# Sequence changes in a nanobody designed against mRNA interferase

The target is an mRNA interferase from unclassified Elusimicrobiota.

Target sequence: MLNDKILRGDIWILDYGKPQDSPIIAKKRPVVVIQNNVANNCGSTVIVTSITSTSKLEQLPIGVKLEPGETGLHNVSFANLSQITTVDKKRLEKKIGSVPKSEMEGINKAIRISLGIEQHTL

Starting nanobody, numbered sequentially along the chain: QVQLVESGGGLVQAGGSLRLSCAASGSVTSLYLMGWYRQAPGKQRDFLAVIMLWVGNEYADSVKGRFTISRDNAKNTAYLQMNSLKVEDTAVYYCAAADEDAPDYDYWGQGTQVTVSS

This is the structural model for those sequences.
């Protein structure tokens, strides 16, 4: 796995791994890298948020619509800024695209809302 | 709140074919993964095939080229087409699914018996 080009706004397939005692499926899902690029360039972990295909997030301030195209997603999808997590960089299997810059501003705002930083300006 | 019901199992002669179905019901619009597993008597449950929303299908080496997974999203139904069946394919076959909105929870069917006679 090459990880010298993990950049904020990139969309990667995350390999969630396989539990030790389970025949369970190796689950793989797309995530958006939201960690700053200084941190992306060092250390072994990265902060990401999950992507869902369901429209349940469309009307929520912590959901950000992602269109097919630059994102590498095949369908309209949503970044879910209520599901921010830190993962091992080794679990990032494949880059499939990037969030367009115009949509990153929405992601930044959704992060602030999710983390309680933007309490006066919704 | 997802229920999985397998069907299509039965008795088949070696070399034959069988198609299993797994119908999902309940809160099914966010199932991003459906898969097939099997368990022979006295053995652990083995992975066979999986179909996922964002990546390609994956197969266990033991069934590559013989088994094919597919999914009808309008019916929320996964299929396992099994060709060139062998006696060692005899097992209970289970459907599994995973939901985008409940990532820590896996759904399993109750299984369907497949018996391959020589």
């Amino acid at each position: 796995m090459l990880n010298d080009k993990i950049l904020r706004g990139d969309i990667w397939i995350l390999d969630y791994g396989k539990p030790q005692d389970s025949p369970i499926i190796a689950k793989k899902r797309p995530v958006v890298v939201i960690q700053n690029n200084v941190a992306n360039n060092c250390g072994s972990t990265v902060i990401v948020t999950s992507i869902t295909s369901t429209s349940k997030l469309e009307q929520l301030p912590i959901g950000v619509k992602l269109e097919p195209g630059e994102t590498g997603l095949h369908n309209v999808s949503f970044a879910n800024l209520s599901q921010i997590t830190t993962v091992d960089k080794k679990r990032l299997e494949k880059k499939i695209g990037s969030v367009p810059k115009s949509e990153m501003e929405g992601i930044n705002k959704a992060i602030r809302i999710s983390l309680g930083i933007e309490q006066h300006t919704l | 709140q997802v229920q999985l019901v397998e069907s299509g199992g039965g008795l088949v002669q070696a070399g034959g074919s069988l198609r299993l179905s797994c119908a999902a019901s309940g809160s099914v619009t966010s199932l991003y993964l459906m898969g097939w597993y099997r368990q022979a008597p006295g053995k652990q449950r083995d992975f066979l095939a999986v179909i996922m929303l964002w990546v390609g299908n994956e197969y266990a080496d033991s069934v590559k080229g013989r088994f094919t997974i597919s999914r009808d999203n309008a019916k929320n139904t996964a299929y396992l087409q099994m060709n060139s069946l062998k006696v060692e394919d005899t097992a209970v076959y289970y459907c599994a699914a995973a939901d985008e909105d409940a990532p820590d929870y896996d759904y399993w069917g109750q299984g369907t018996q497949v018996t391959v006679s020589s």

Every structure and binding outcome described here is a computed prediction, not a measurement.

## 1. D106E

D106E ranks worse than the starting design, which remains the running best. In the binder's CDR3, Asp106 rests against target Ile24 and forms a salt bridge with Lys27. Glu106 keeps the bridge but lies against target Ile25 and Lys27, and binder Trp108 also loses Ile24. The extra methylene appears to preserve charge pairing at the expense of hydrophobic packing.

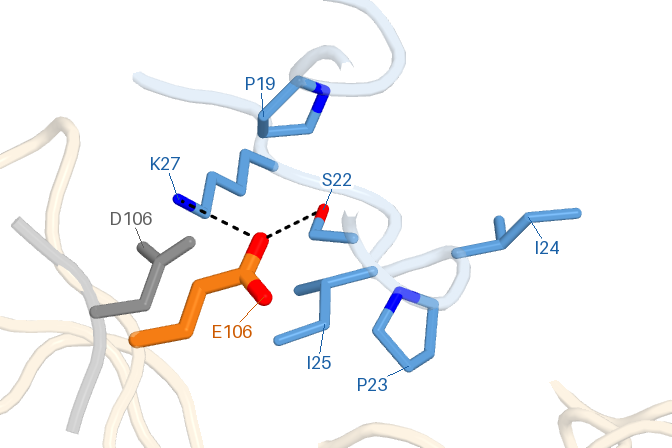
D106E near target Ile24, Ile25 and Lys27, with the old side chain gray, the new one orange and target residues blue. In every panel, a dashed line is a polar contact in that particular model; the description keeps to bonds found in a majority of the models.

## 2. M52F/E100D/Y105K

M52F/E100D/Y105K is a far poorer predicted binder than the running best. In CDR3, the shorter Asp100 keeps hydrogen bonds to target Thr52 and Ser53, but trades packing and a backbone hydrogen bond at Arg29 for a salt bridge. Binder Phe52 still meets target Lys28, although binder Val55 no longer does, and the new Lys105 finds no stable partner. No single change can be blamed.

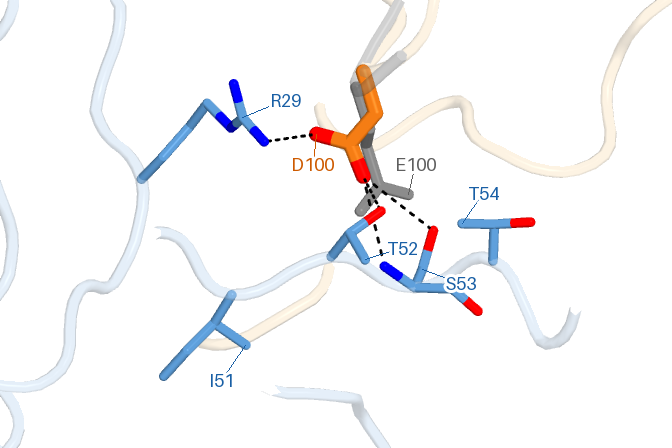
E100D beside target Arg29, Thr52 and Ser53.

## 3. S30D

S30D is expected to hurt and is not kept. In CDR1, Ser30 only grazes target Thr54 and Lys56, whereas Asp30 rests against the former and forms a salt bridge with the latter. Binder Glu100 also gains a salt bridge to target Arg29. These apparently favorable contacts do not explain the result.

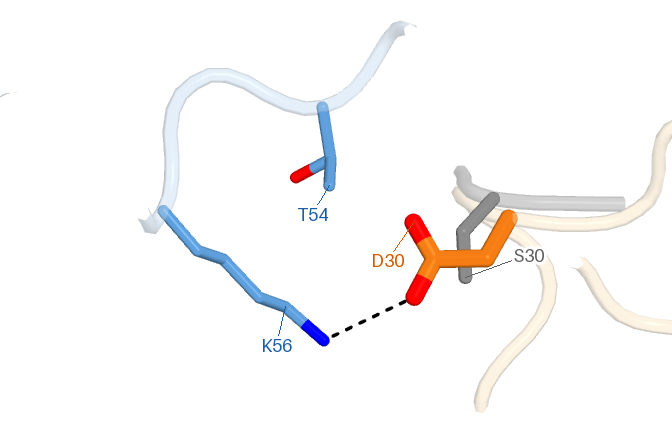
S30D with target Thr54 and Lys56.

## 4. Y32D/L53I/A96Y

Y32D/L53I/A96Y ranks far better and becomes the running best. In CDR1, Asp32 keeps the tyrosine's contact with target Arg29 and adds a salt bridge. In CDR3, Tyr96 reaches target Ile24, where alanine had no lasting contact. Binder Ile53, like the leucine, only brushes target Ser53.

Elsewhere, binder Trp54 gains target Thr52, Ser53 and Leu73, while binder Met52 and Glu100 give up some contacts. Charge pairing and added nonpolar burial plausibly contribute, but this mutant does not separate them.

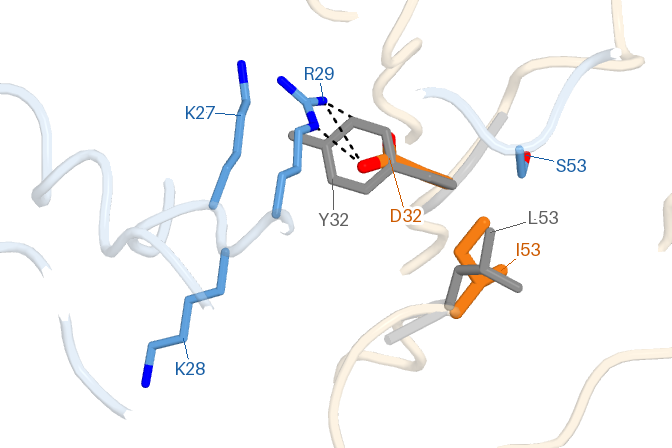
Y32D and L53I near target Lys27, Lys28, Arg29 and Ser53.

## 5. T29V/Y96T/A98I

T29V/Y96T/A98I is far less likely to bind than the running best, by the model. No reliable complex emerges, so the new contacts are unknown. Beforehand, binder Tyr96 covers target Ile24, binder Ala98 sits against target Lys27, and binder Thr29 is peripheral. Threonine may be too short to replace the ring, or isoleucine too bulky for the alanine's space.

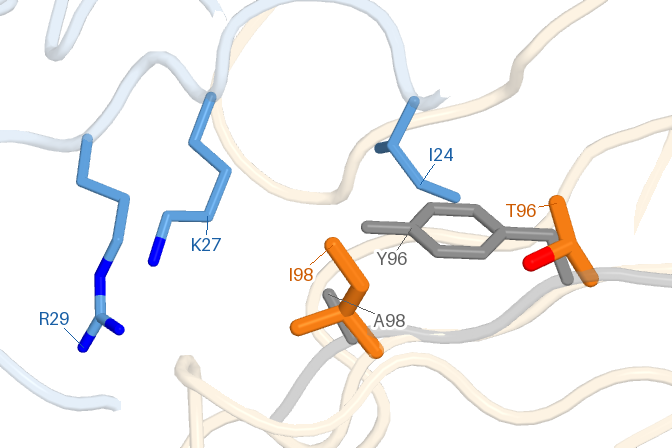
A98I and Y96T with target Ile24, Lys27 and Arg29.

## 6. L33Q

L33Q is predicted to be harmless but no improvement, so the running best stands. In CDR1, Leu33 makes only glancing contact with target Lys27, and Gln33 skims Ile25, Ala26 and Lys27. Binder Tyr37 loses a hydrogen bond to the backbone of target Pro23 without evident cost. Neither leucine nor glutamine seems to engage the target firmly here.

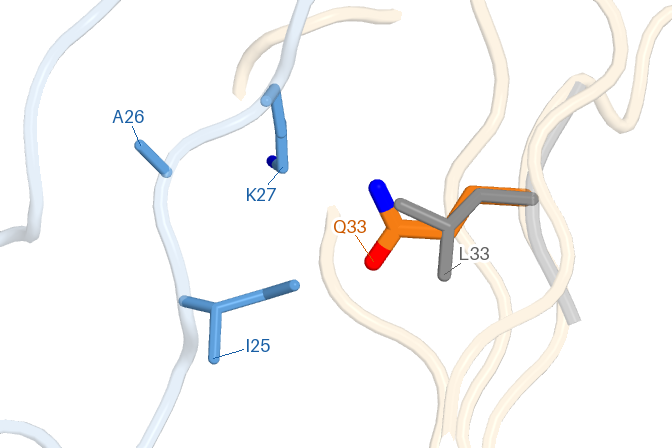
L33Q alongside target Ile25, Ala26 and Lys27.

## 7. D32I/D101W/P103D

D32I/D101W/P103D ranks far worse and is discarded. The model cannot place this nanobody with confidence. The changes remove the salt bridges from binder Asp32 and Asp101 to target Arg29 and Lys56, respectively, along with Asp101's hydrogen bonds to target Thr52 and Thr54. Losing these acids is a plausible cause, although replacing the lightly engaged Pro103 could also loosen CDR3.

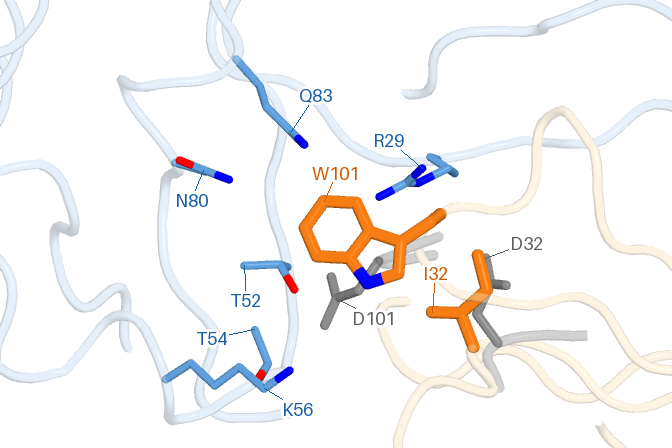
D101W and D32I near target Arg29, Thr52, Thr54 and Lys56.

## 8. T29S/W54Y/D99L

T29S/W54Y/D99L is predicted to be very harmful and is not carried forward. In CDR2, Trp54 spans target Arg29, Pro30, Thr52, Ser53 and Leu73. Tyr54 retains packing only at Pro30 and hydrogen-bonds to the Ser53 backbone. Binder Ser29 stays peripheral, while Leu99 gains a backbone hydrogen bond to target Arg29. The smaller ring is a likely contributor, though it is not tested alone.

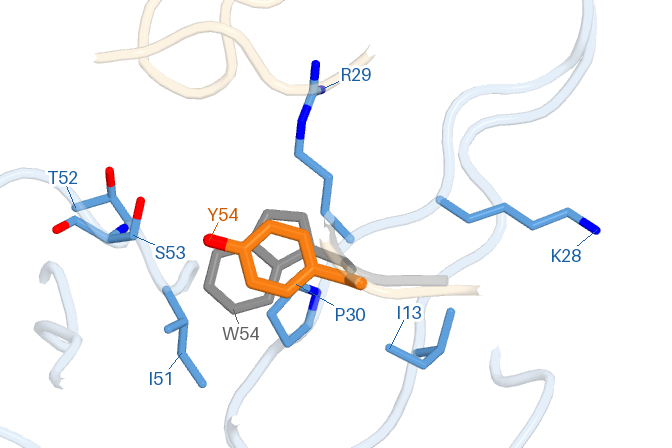
W54Y with target Arg29, Pro30, Thr52 and Ser53.

## 9. T29G

T29G ranks about level with the running best, which is retained. Binder Thr29 lies at the fringe of target Thr54 and Lys56, and glycine keeps just a faint contact with Thr54. This CDR1 side chain seems to contribute little.

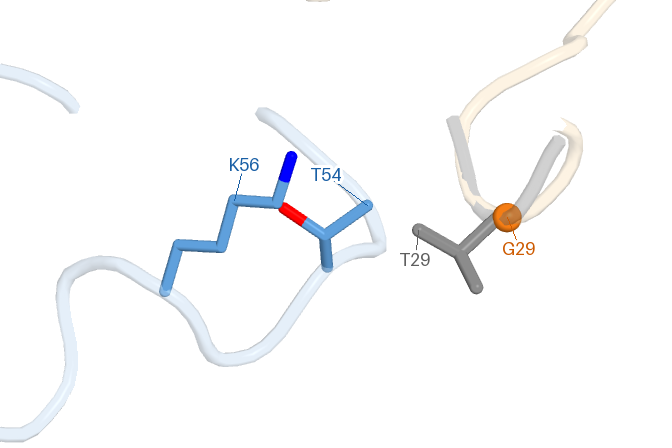
T29G near target Thr54 and Lys56.

## 10. L33I

L33I gives a better predicted binder and becomes the running best. Where leucine only grazes target Lys27, Ile33 settles against it, and binder Met52 gains contact with target Lys27 and Lys28. The hydrogen bond from binder Tyr37 to target Pro23 disappears, as with L33Q. Branching close to the backbone, which leucine and glutamine lack, may suit the aliphatic stem of the lysine.

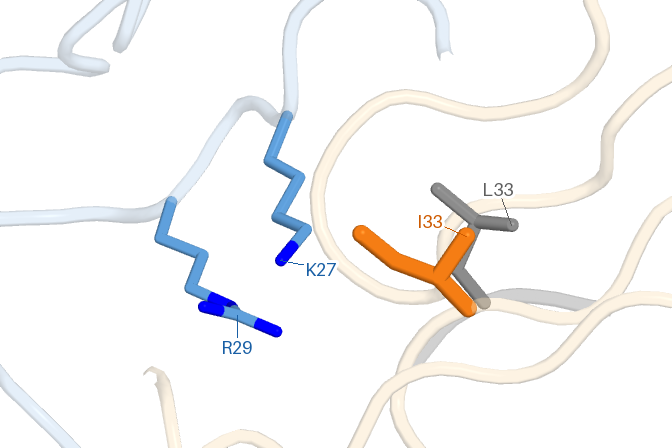
L33I beside target Lys27 and Arg29.

## 11. W54F

By the model, W54F makes binding less likely, and tryptophan stays. Binder Trp54 now covers target Arg29, Pro30, Ile51, Thr52, Ser53 and Leu73, of which phenylalanine reaches only Pro30, Ser53 and Leu73. Binder Glu100 gains a hydrogen bond to target Thr52 but loses its packing against Arg29. Aromatic character alone appears insufficient without the breadth of the indole.

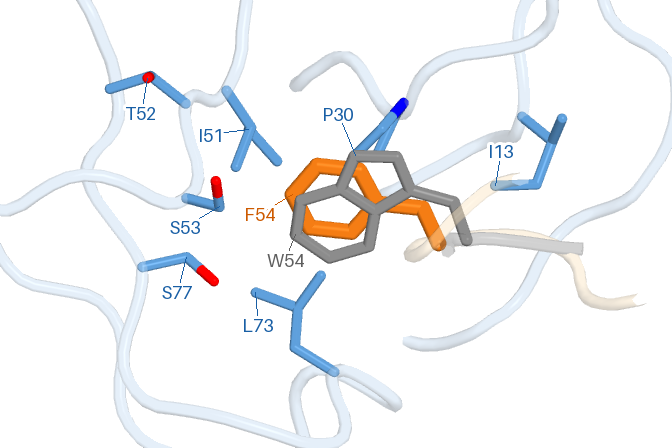
W54F among target Pro30, Ile51, Thr52, Ser53 and Leu73.

## 12. Y105R

Y105R is predicted to be neutral and is not adopted. Tyrosine and arginine at this CDR3 position both make only marginal contact with target Lys27. The site is probably too peripheral for the added positive charge to matter.

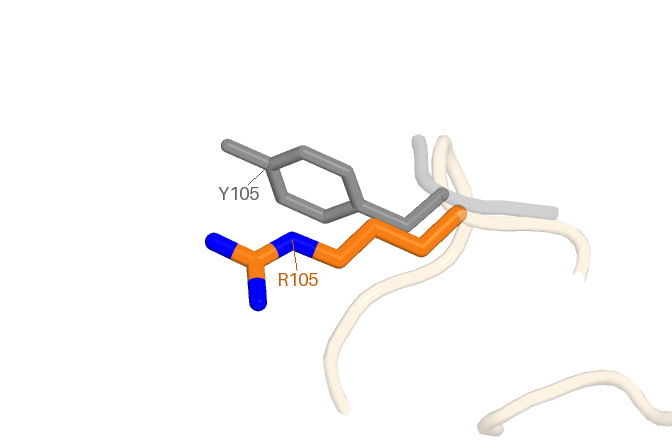
Y105R, with no target residue close enough to be drawn.

## 13. Y96L/A98M/D106E

Y96L/A98M/D106E ranks worse than the running best. Binder Leu96 scarcely reaches target Ile24, which tyrosine covers, while Met98 keeps the alanine's contact with target Lys27. Binder Glu106 stays against Ile24 but this time loses the salt bridge to Lys27. Reduced packing and lost charge pairing could both contribute.

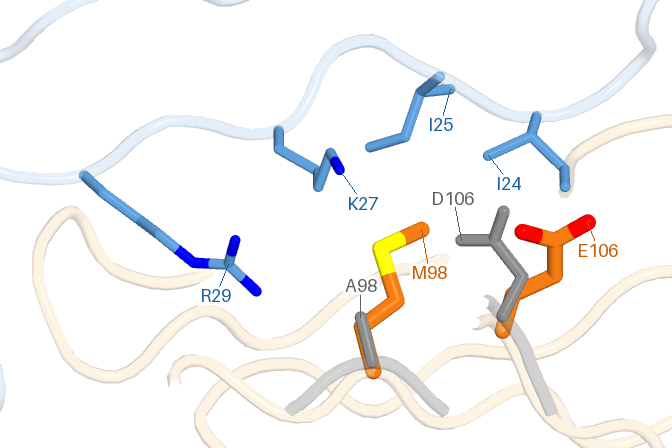
A98M and D106E near target Ile24, Ile25, Lys27 and Arg29.

## 14. E100L

E100L is expected to hurt greatly, so glutamate is kept. Binder Glu100 lies against target Arg29, Thr52 and Ser53 and hydrogen-bonds to both the side chain and backbone of Ser53. Leu100 instead meets target Lys27 and Arg29, with a backbone hydrogen bond to the latter, and Arg29 switches its salt bridge from binder Asp32 to Asp101. Nonpolar contact apparently cannot replace the polar attachment at Ser53.

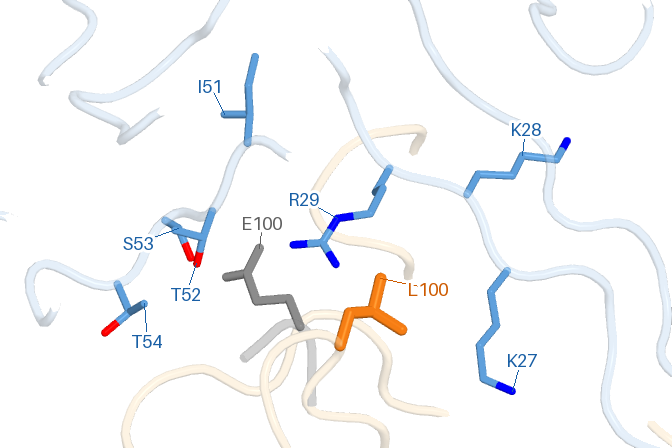
E100L with target Lys27, Arg29, Thr52 and Ser53.

## 15. W54M

W54M yields a far poorer predicted binder than the running best. Met54 keeps target Pro30, Ile51, Thr52 and Ser53 and adds a main-chain hydrogen bond with His74, but loses Arg29 and Leu73. Binder Tyr37 loses its contacts with target Ile24 and Ile25, and binder Glu58 approaches the like-charged target Glu93. The rigid indole may therefore help to position the wider interface.

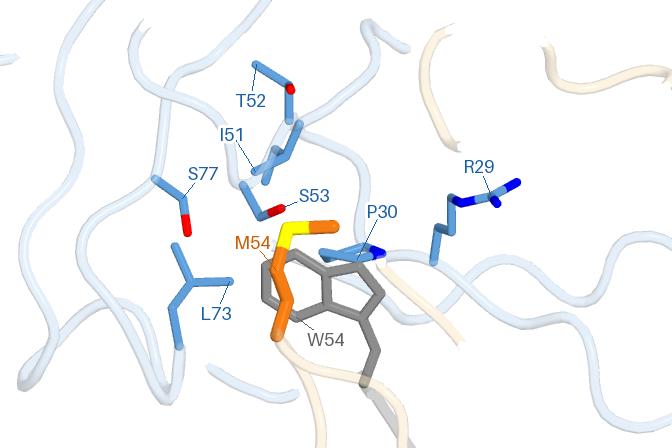
W54M among target Arg29, Pro30, Ile51, Thr52, Ser53 and Leu73.

## 16. Y96A

Y96A, which restores the starting residue, is predicted to be harmful and is not kept. Binder Ala96 gives up target Ile24 and only brushes Ile25. In the framework, Tyr37 moves from target Pro23 and Ile24 toward Ile25 and Ala26. This single change isolates a contribution from Tyr96, which may keep the target loop aligned with the framework.

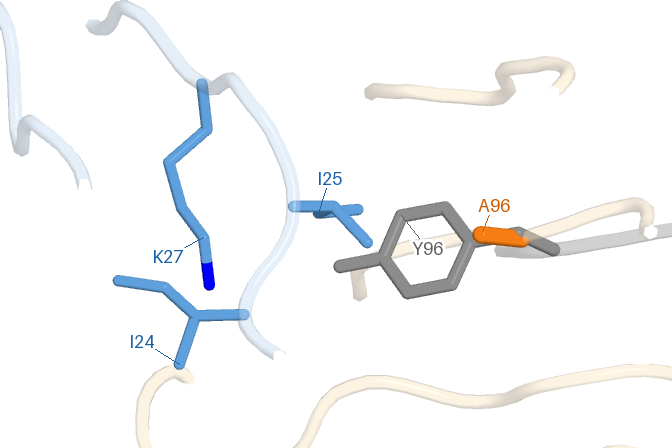
Y96A beside target Ile24, Ile25 and Lys27.

## 17. D32L/Y96E/D99K

D32L/Y96E/D99K ranks far worse than the running best. The nanobody shifts on the target, and its Leu32 keeps neither the aspartate's packing nor its salt bridge at target Arg29. Binder Glu96 still meets target Ile24, and Lys99 gains a backbone hydrogen bond to Arg29. Removing acids and adding a lysine near this arginine is plausibly unfavorable, as is placing a charge against Ile24.

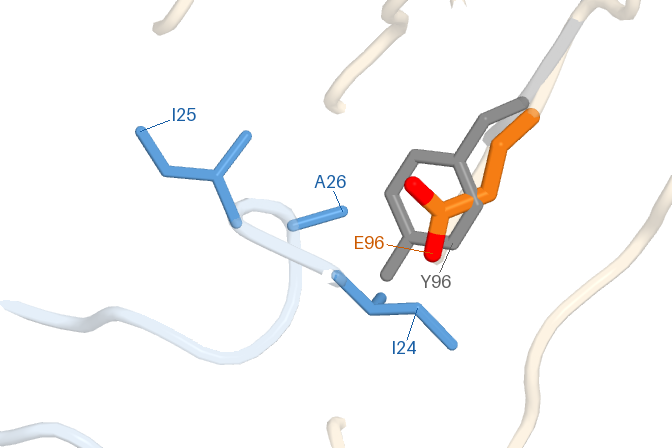
Y96E near target Ile24, Ile25 and Ala26, with the old binder laid onto the new pose.

## 18. Y96P

The Y96P mutant is less likely to bind, by the model, and tyrosine remains. Binder Pro96 contacts target Ile25 instead of Ile24. Binder Ile33 and Tyr37 also gain packing against Ile25, while framework Phe47 and Val50 lose it. As with alanine, a small residue seems to let the target loop settle less favorably.

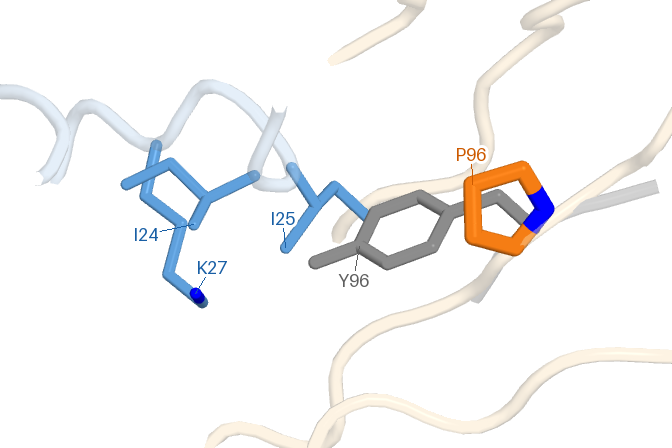
Y96P with target Ile24, Ile25 and Lys27.

## Final design and target preferences

The overall best design is mutant 10, which carries Y32D/L33I/L53I/A96Y and is a far better predicted binder than the starting nanobody.

Final sequence: QVQLVESGGGLVQAGGSLRLSCAASGSVTSLDIMGWYRQAPGKQRDFLAVIMIWVGNEYADSVKGRFTISRDNAKNTAYLQMNSLKVEDTAVYYCYAADEDAPDYDYWGQGTQVTVSS

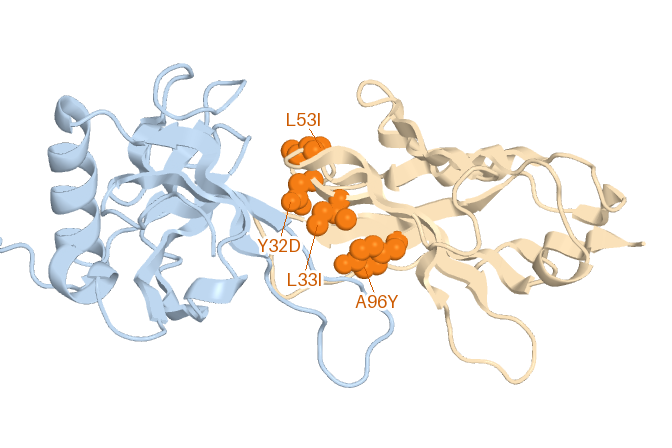
The final complex, with the target pale blue, the binder pale orange and the side chains that differ from the start as orange spheres.

The predictions favor well-placed acids opposite the target's basic residues: binder Asp32, Glu58, Asp101 and Asp106 pair with target Arg29, Lys28, Lys56 and Lys27, respectively. Binder position 106 prefers aspartate to glutamate, whereas position 100 does best with glutamate, hydrogen-bonded to target Ser53. Another salt bridge is not automatically useful, as S30D shows.

They also favor large aromatics at two binder sites: Trp54 across the target patch around Pro30, Ile51 and Leu73, and Tyr96 against target Ile24. Framework Tyr37, Arg45, Phe47, Val50 and Trp108 complete the packing around target Pro23 to Ile25, and the binder's β-branched Ile33 suits target Lys27.

Binder positions 29 and 105 tolerate the single changes tried. By the model, the changes to avoid are smaller side chains at binder positions 54 and 96, a hydrophobic replacement for Glu100, and combinations that strip the acids facing target Arg29 and Lys56.